# Tuning a nanobody against a Bacteroidota nucleotidyltransferase domain

The target is a nucleotidyltransferase domain-containing protein from Bacteroidota, and the sequence used may be just one domain of it.

Target sequence: MENTLNSLISSLKLLSNNKCYLFGSIIDENRNLKNDIDILILYKNENEPKIIREKLDQILILFPIHIIFLTYEEEDELNFIQRVNAVLI

The site spans a strand and neighboring helices and loops, mixing hydrophobic and charged side chains. The binder is a 118-residue nanobody.

Starting design: EVQLVESGGGLVQPGGSLRLSCAASGYTYILPRMGWYRQAPGKGREFVAAIRITGKTEYADSVKGRFTISRDNSKNTVYLQMNSLRAEDTAVYYCAASNGGYDEPDYWGQGTQVTVSS

This is the structural model for those sequences.
């Protein structure tokens, strides 16, 4: 988990055009045995989610990582980040 | 563990109407995109319509003006209103959902048969 999380965070920081957030159980103080890593990635262009998944492919096939993609416009309307207390990477 | 369950398929005459429904369960947060694909016998699965969580819609050219997609976010349910049905609309209709983007769906339903008698 922690090696995978560190690798994921490092890879996500290379995405210069996308704000990325952690949310869900991984940000709780009491990180238990749950294996899921929940990520929100904001994007603008329709092709970005496919490209991003391809860049993360080696990490995604090893561990159960749940990625939600929202456009910046959708997040402005939904306010999902605040609703789930997501943490900027 | 997201589950998509379709309903509303059946047999209808040309020019008739049907309304498909698809309810999503087992998700924890949100489904940014929900939609419909269809597959006729001996053909590949083709896109029909999709709707984003904000209500933005997308349609295949072959169904524009005849089909209307909508969603009820409080029920996590997507609907496909199919009007002016033609024999070529005969297919198994699959509900689909994605965690984001406009690319390939992450989740699929089991399908519901729509048959338009010729």
């Amino acid at each position: 988990m922690e090696n995978t999380l560190n690798s994921l965070i490092s890879s996500l920081k290379l995405l210069s055009n996308n704000k990325c957030y952690l949310f869900g159980s991984i940000i709780d103080e009491n990180r238990n045995l749950k294996n899921d890593i929940d990520i929100l990635i904001l994007y603008k262009n329709e092709n970005e989610p496919k490209i991003i998944r391809e860049k993360l492919d080696q990490i995604l096939i090893l561990f159960p990582i749940h990625i939600i993609f929202l456009t910046y416009e959708e997040e402005d309307e939904l306010n999902f980040i605040q609703r789930v207390n997501a943490v900027l990477i | 563990e997201v589950q998509l369950v379709e309903s509303g398929g059946g047999l209808v005459q040309p020019g008739g109407s049907l309304r498909l429904s698809c309810a999503a369960s087992g998700y924890t947060y949100i489904l940014p995109r929900m939609g419909w694909y269809r597959q006729a016998p001996g053909k590949g699965r083709e896109f029909v319509a999709a709707i984003r969580i904000t209500g933005k819609t997308e349609y295949a050219d072959s169904v524009k003006g005849r089909f209307t997609i909508s969603r009820d976010n409080s029920k996590n349910t997507v609907y496909l209103q199919m009007n002016s049905l033609r024999a070529e609309d005969t297919a198994v209709y699959y509900c689909a959902a994605s965690n984001g983007g406009y690319d390939e769906p992450d989740y699929w339903g089991q399908g519901t048969q729509v048959t338009v008698s010729s």

Numbering runs sequentially along each chain, without an antibody scheme. All structures and outcomes here come from computation, and none is measured. Every substitution is in the binder, and each mutant is built on and compared with the working design, the best so far.

## 1. I30F/Y102N/Y107Q

I30 in CDR1 rests on target I68, L70 and F80. In CDR3, Y102 meets target E46 and Y107 grazes target H66. Following these substitutions, predicted binding is reduced, and the starting design stays.

F30 and N102 keep the same partners, Q107 has no stable contact, and binder R52 gains a salt bridge to target E46. The contacts do not explain the decline.

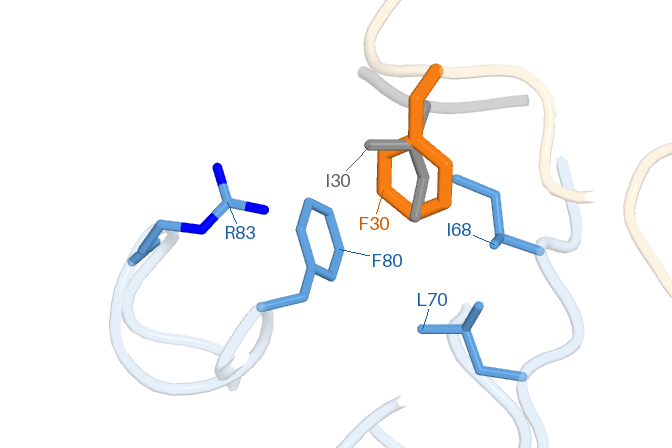
I30F beside target I68, L70, F80 and R83, with the old side chain gray, the new one orange and target residues blue. Only one of the repeated predictions is pictured each time, with dashes for its possible hydrogen bonds; some don't hold up in repeat predictions, and the text doesn't count them.

## 2. I30P/P32W/G101N

I30 and P32 in CDR1 share target L70, while G101 in CDR3 skims target Y43 and P49. For this mutant, predicted binding strength shrinks sharply, so it is set aside.

No reliable binding mode emerges. Moving a proline within CDR1 and adding a bulky indole may reshape the loop.

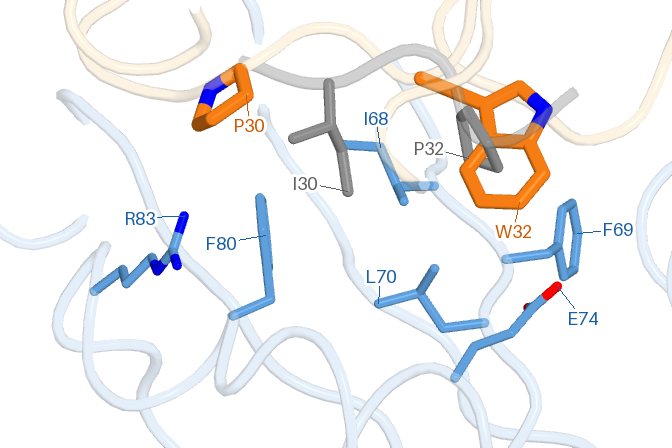
P32W and I30P with target I68, F69, L70, E74, F80 and R83.

## 3. P32F/R52F/D106Q

P32 lies on target L70. R52 in CDR2 hydrogen-bonds to target Y43 and pairs with target E74, and D106 in CDR3 pairs with target R53. Once these substitutions are made, the binder is expected to grip far more loosely than the working design, which is kept.

Its placement is uncertain. Neither phenylalanine nor glutamine can form a salt bridge, a plausible cost alongside the added bulk at position 32.

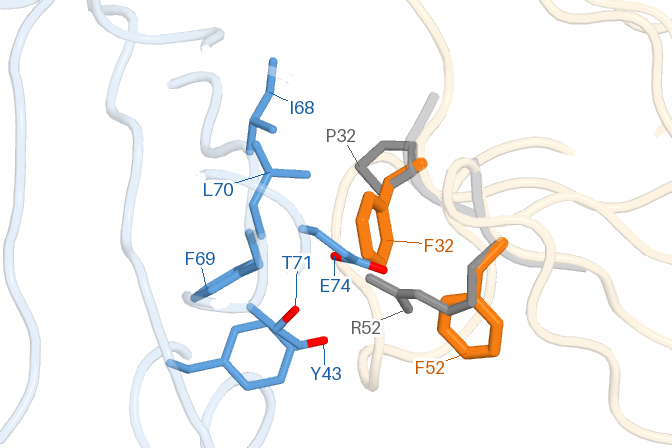
P32F and R52F, overlaid on the earlier design's pose, with target Y43, I68, F69, L70, T71 and E74.

## 4. Y29G/R52K/D106Q

Y29 in CDR1 sits against target F23, F80 and V84, while R52 and D106 bridge to target E74 and R53. Here predicted binding worsens greatly, and nothing carries forward.

The complex cannot be modelled with confidence. Lysine preserves the charge at 52, but glycine removes an entire ring from a hydrophobic patch and glutamine neutralizes 106. Either could matter.

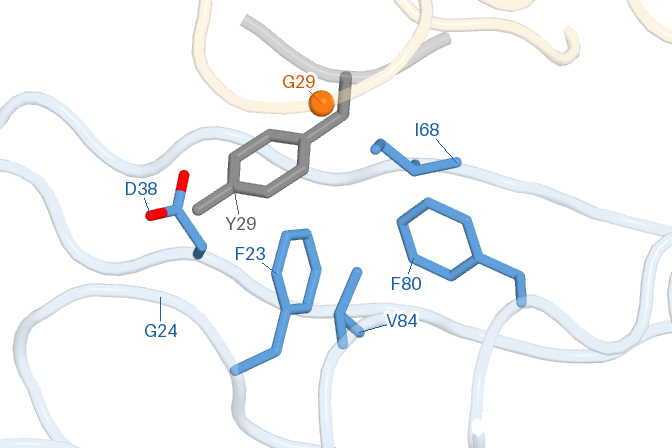
Y29G with target F23, G24, D38, I68, F80 and V84.

## 5. I30G/P32L/N99H

I30 and P32 cover target L70, and N99 in CDR3 makes a backbone-to-backbone hydrogen bond with target F69. Predicted binding strength seems far lower than for the working design, so the mutant is dropped.

No dependable pose results. Glycine at 30 and the loss of proline at 32 probably loosen CDR1 and reduce its hydrophobic contact, though N99H may contribute.

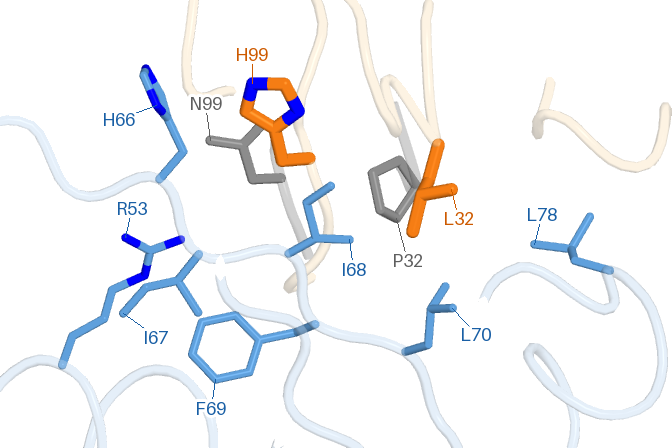
N99H and P32L with target R53, H66, I67, I68, F69, L70 and L78.

## 6. I30M/Y102N/Y107Q

I30 contacts target I68, L70 and F80, Y102 contacts target E46, and Y107 brushes target H66. After these substitutions, the binder is predicted to hold on far more loosely, and the working design stands.

The pose is unresolved. This mutant differs from mutant 1 only at position 30, so methionine fares worse than phenylalanine in this background, perhaps because a flexible chain defines the fit less well.

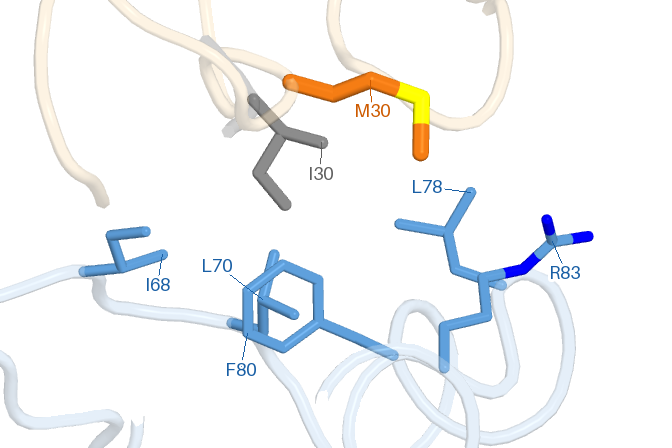
I30M with target I68, L70, L78, F80 and R83.

## 7. I30L/I53F/G101L

I30 lies on target I68, L70 and F80, I53 in CDR2 touches target L78, and G101 sits just by target Y43 and P49. Following these substitutions, modelled binding is greatly reduced, and none is retained.

No convincing complex forms. All the new side chains are hydrophobic, which suggests that shape and size matter as well.

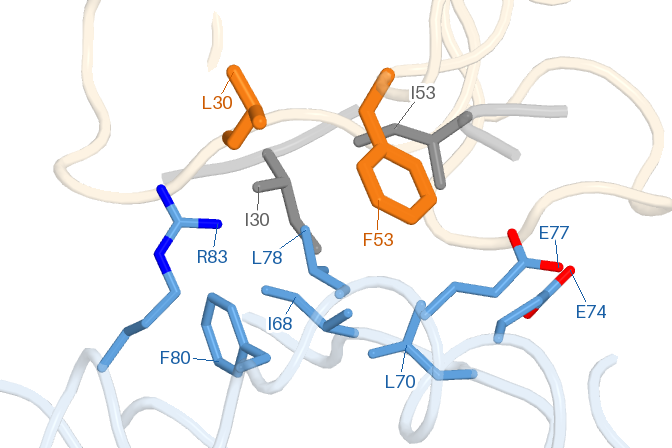
I30L and I53F with target I68, L70, E74, E77, L78, F80 and R83.

## 8. T54S/G100P/D106T

T54 in CDR2 leans on target E74 and E77. G100 in CDR3 grazes target R53 and F69, and D106 pairs with that arginine. For this mutant, computed binding strength falls steeply, leaving the working design in place.

The binder finds no clear position. Proline may distort the backbone beside N99, while the other changes remove a methyl group and a charge.

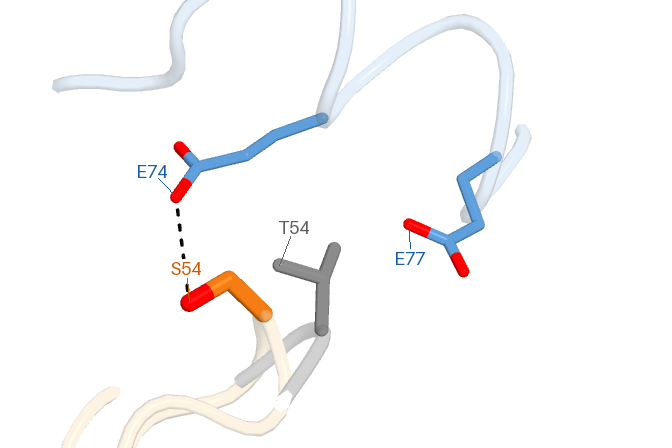
T54S with target E74 and E77.

## 9. P32W/N99M/Y107H

P32 touches target L70, N99 bonds to the backbone of target F69, and Y107 skims target H66. Once these are replaced, the predicted grip is much looser, and the mutant is discarded.

The docking is unreliable. As in mutant 2, tryptophan may be too large for position 32, but it is never tested alone.

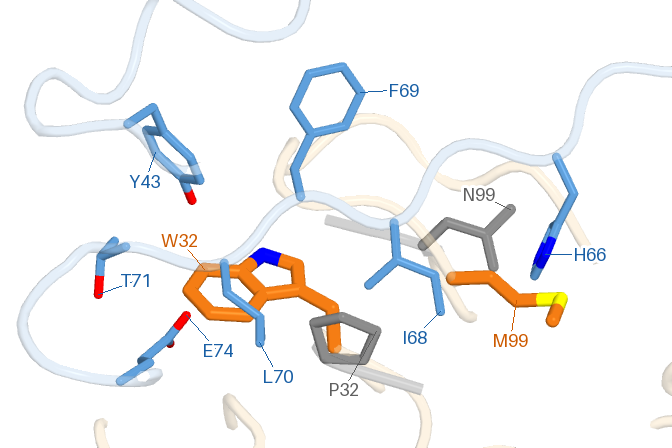
N99M and P32W, overlaid on the earlier design's pose, with target Y43, H66, I68, F69, L70, T71 and E74.

## 10. Y29D/N99L/G101K

Y29 covers target F23, F80 and V84, N99 pairs with the target strand at F69, and G101 lightly meets target Y43 and P49. With these substitutions, predicted binding worsens markedly, so the working design is unchanged.

No trustworthy pose is found. Burying aspartate against hydrophobic residues would cost it its hydration, one likely difficulty.

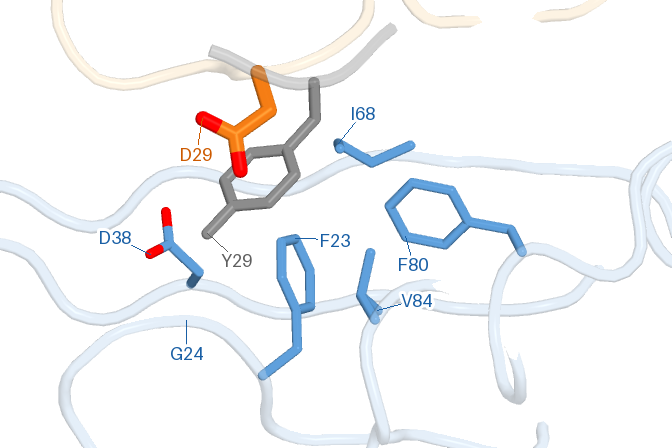
Y29D with target F23, G24, D38, I68, F80 and V84.

## 11. T28I/I53V/G101T

T28 in CDR1 has no lasting target contact, I53 touches target L78, and G101 grazes target Y43 and P49. Predicted binding strength seems higher, and this mutant becomes the working design.

I28 stays free and V53 keeps target L78. T101 now rests on target E46 and P49, and binder R33 gains a hydrogen bond to target Y43 and salt bridges to target E46 and E74. Binder I30, R52 and Y102 lose target L70, Y43 and E46, respectively. Threonine may fill a gap left by glycine, but the gain belongs to the whole set.

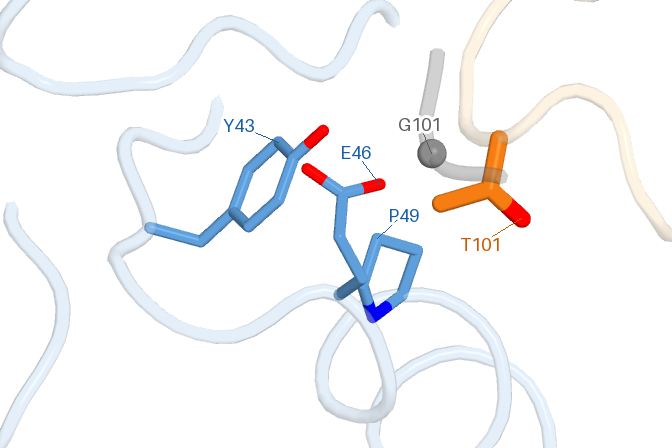
G101T with target Y43, E46 and P49.

## 12. Y29F/I30R/R33D

In CDR1, Y29 now contacts target F23 and F80, I30 contacts target I68 and F80, and R33 engages target Y43, E46 and E74. After these substitutions, the modelled hold is far looser, and mutant 11 remains the working design.

The binding mode is undetermined. Arginine brings charge to a hydrophobic patch and aspartate would face acidic residues, so the milder Y29F cannot be judged.

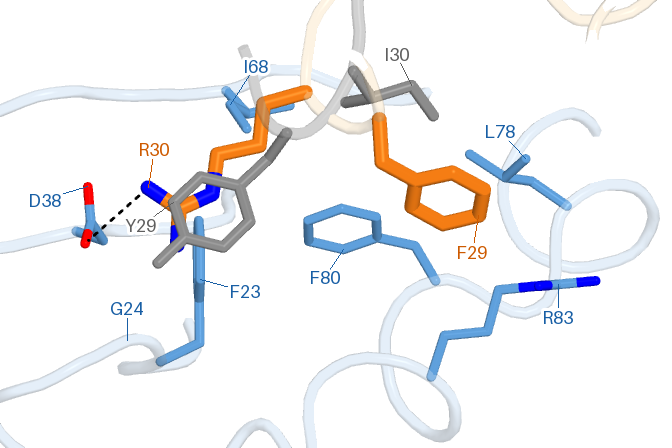
Y29F and I30R with target F23, G24, D38, I68, L78, F80 and R83.

## 13. R33T/E58D/E104M

R33 bonds to target Y43, E46 and E74. E58 in CDR2 has no regular partner, and E104 in CDR3 lies against target K50 in a salt bridge. Following these substitutions, predicted binding is enhanced, and all three join the working design.

T33 and D58 make no stable contact, while M104 spreads across target P49, K50 and R53. Binder I30 regains target L70, and binder T54 reaches target L78. Methionine against proline and the aliphatic stems of lysine and arginine may outweigh the lost salt bridges, although no mutant isolates it.

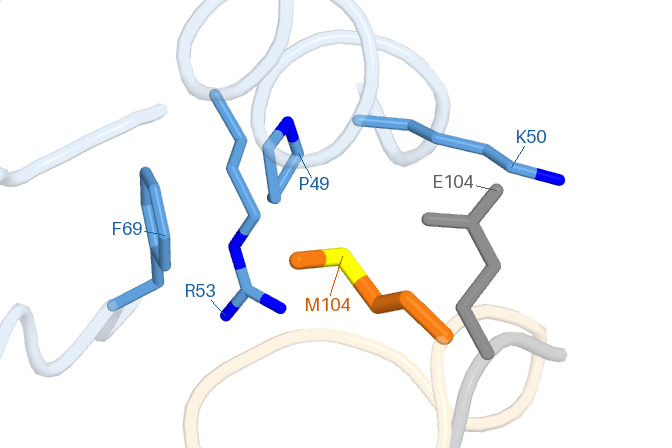
E104M with target P49, K50, R53 and F69.

## 14. Y29L/G100L/D106S

Y29 rests on target F23, F80 and V84, G100 brushes target F69, and D106 pairs with target R53. For this mutant, expected binding strength shrinks drastically, so mutant 13 is kept.

No pose is well supported. Leucine may cover the aromatic patch poorly at 29 or crowd the strand at 100, and serine lacks the charge at 106.

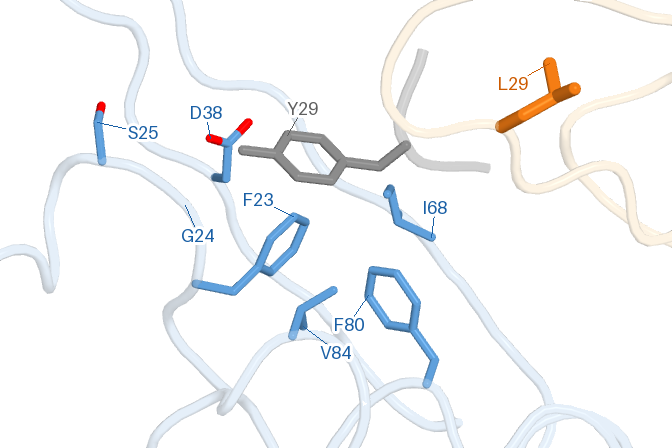
Y29L with target F23, G24, S25, D38, I68, F80 and V84.

## 15. T54H/N99I/M104L

T54 touches target E74, E77 and L78. N99 lies on target I68 and bonds to target F69, and M104 spans target P49, K50 and R53. Once these are replaced, the binder is predicted to grip much more loosely, and the changes are abandoned.

The model gives no firm placement. A ring at 54 or branching at 99 and 104 could spoil a close fit.

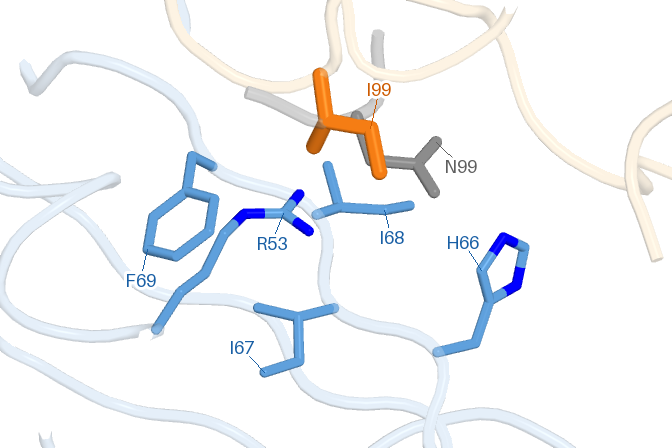
N99I with target R53, H66, I67, I68 and F69.

## 16. V53T/Y102K/Y107S

V53 touches target L78, while Y102 and Y107 now have no consistent target contact. Here predicted binding holds at about the same level, and mutant 13 stays.

T53 only skims target L70 and L78, K102 grazes target E46, and S107 is free. Binder I30 loses target L70, but binder Y27 gains a hydrogen bond to target D38 and contact with target H66. These shifts may cancel, and the two replaced tyrosines appear dispensable here.

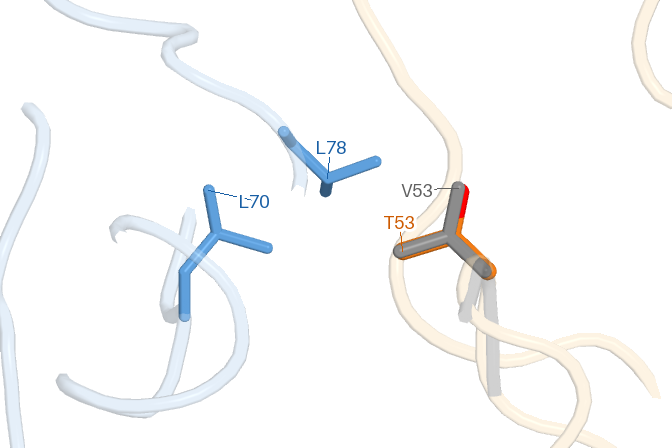
V53T with target L70 and L78.

## 17. Y29N/T101S/D106N

Y29 contacts target F23, F80 and V84, T101 rests on target P49, and D106 bridges to target R53. Predicted binding strength seems far lower, so the mutant is not adopted.

N29 keeps only target F23, N106 just brushes target R53, and binder M104 loses target P49. S101 instead hydrogen-bonds to target E74, which apparently cannot offset the lost packing and charge pair.

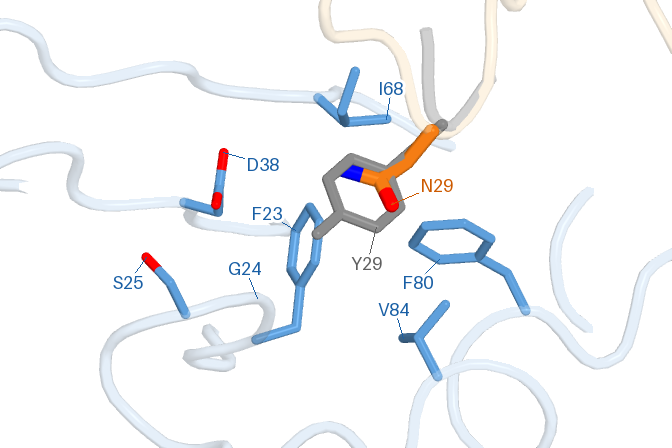
Y29N with target F23, G24, S25, D38, I68, F80 and V84.

## 18. N99L/D103S/D106N

N99 contacts target I68 and F69, D103 in CDR3 grazes target K50, and D106 pairs with target R53. After these substitutions, the binder is expected to hold on far more loosely, and the working design is retained.

L99 touches target I67 and I68 and preserves the backbone bond to target F69. S103 and N106 have no stable partners, and binder T101 loses target P49. Removing negative charge beside a basic helix is a likely cause, though L99 may also shift the loop.

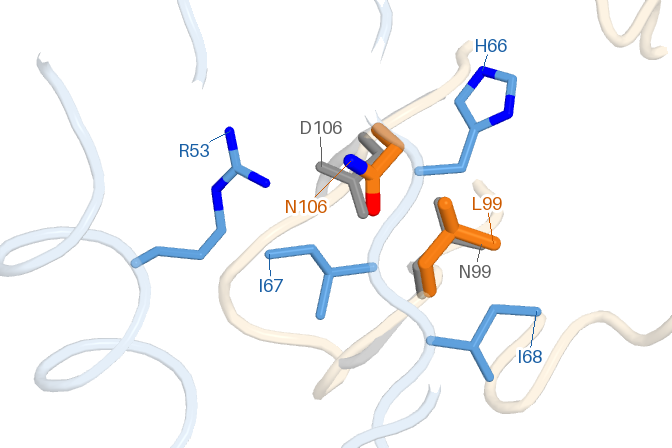
N99L and D106N with target R53, H66, I67 and I68.

## What this target wants from a binder

The best design is mutant 13, carrying T28I/R33T/I53V/E58D/G101T/E104M. Its interface is modelled with confidence, and its predicted binding is far better than that of the starting design.

Final design: EVQLVESGGGLVQPGGSLRLSCAASGYIYILPTMGWYRQAPGKGREFVAAIRVTGKTDYADSVKGRFTISRDNSKNTVYLQMNSLRAEDTAVYYCAASNGTYDMPDYWGQGTQVTVSS

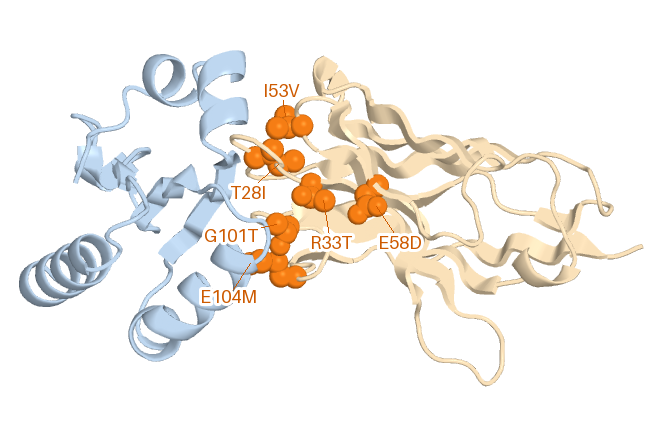
The whole final complex, with the target pale blue, the binder pale orange and side chains that differ from the start as orange spheres.

Since substitutions always come in groups, preferences at single positions are inferences. In CDR1, the predictions favor an aromatic Y29 on target F23, F80 and V84, with branched I30 and compact P32 over target I68 and L70. In CDR2, they favor a positive R52 reaching target Y43 and E74, and small branched residues at 53 and 54 near target L78.

In CDR3, they favor N99 with its backbone paired to target F69, glycine at 100, threonine at 101 against target P49, and a flexible hydrophobic M104 along target P49, K50 and R53. An acidic D106 facing target R53 also seems important, as every mutant that replaces it is predicted to bind far worse. Binder positions 102 and 107 look more tolerant, and the salt bridges from 33 and 104 can be given up.

The predictions argue against charge or small side chains at binder positions 29 and 30, bulk at 32 or 100, and neutralizing 106.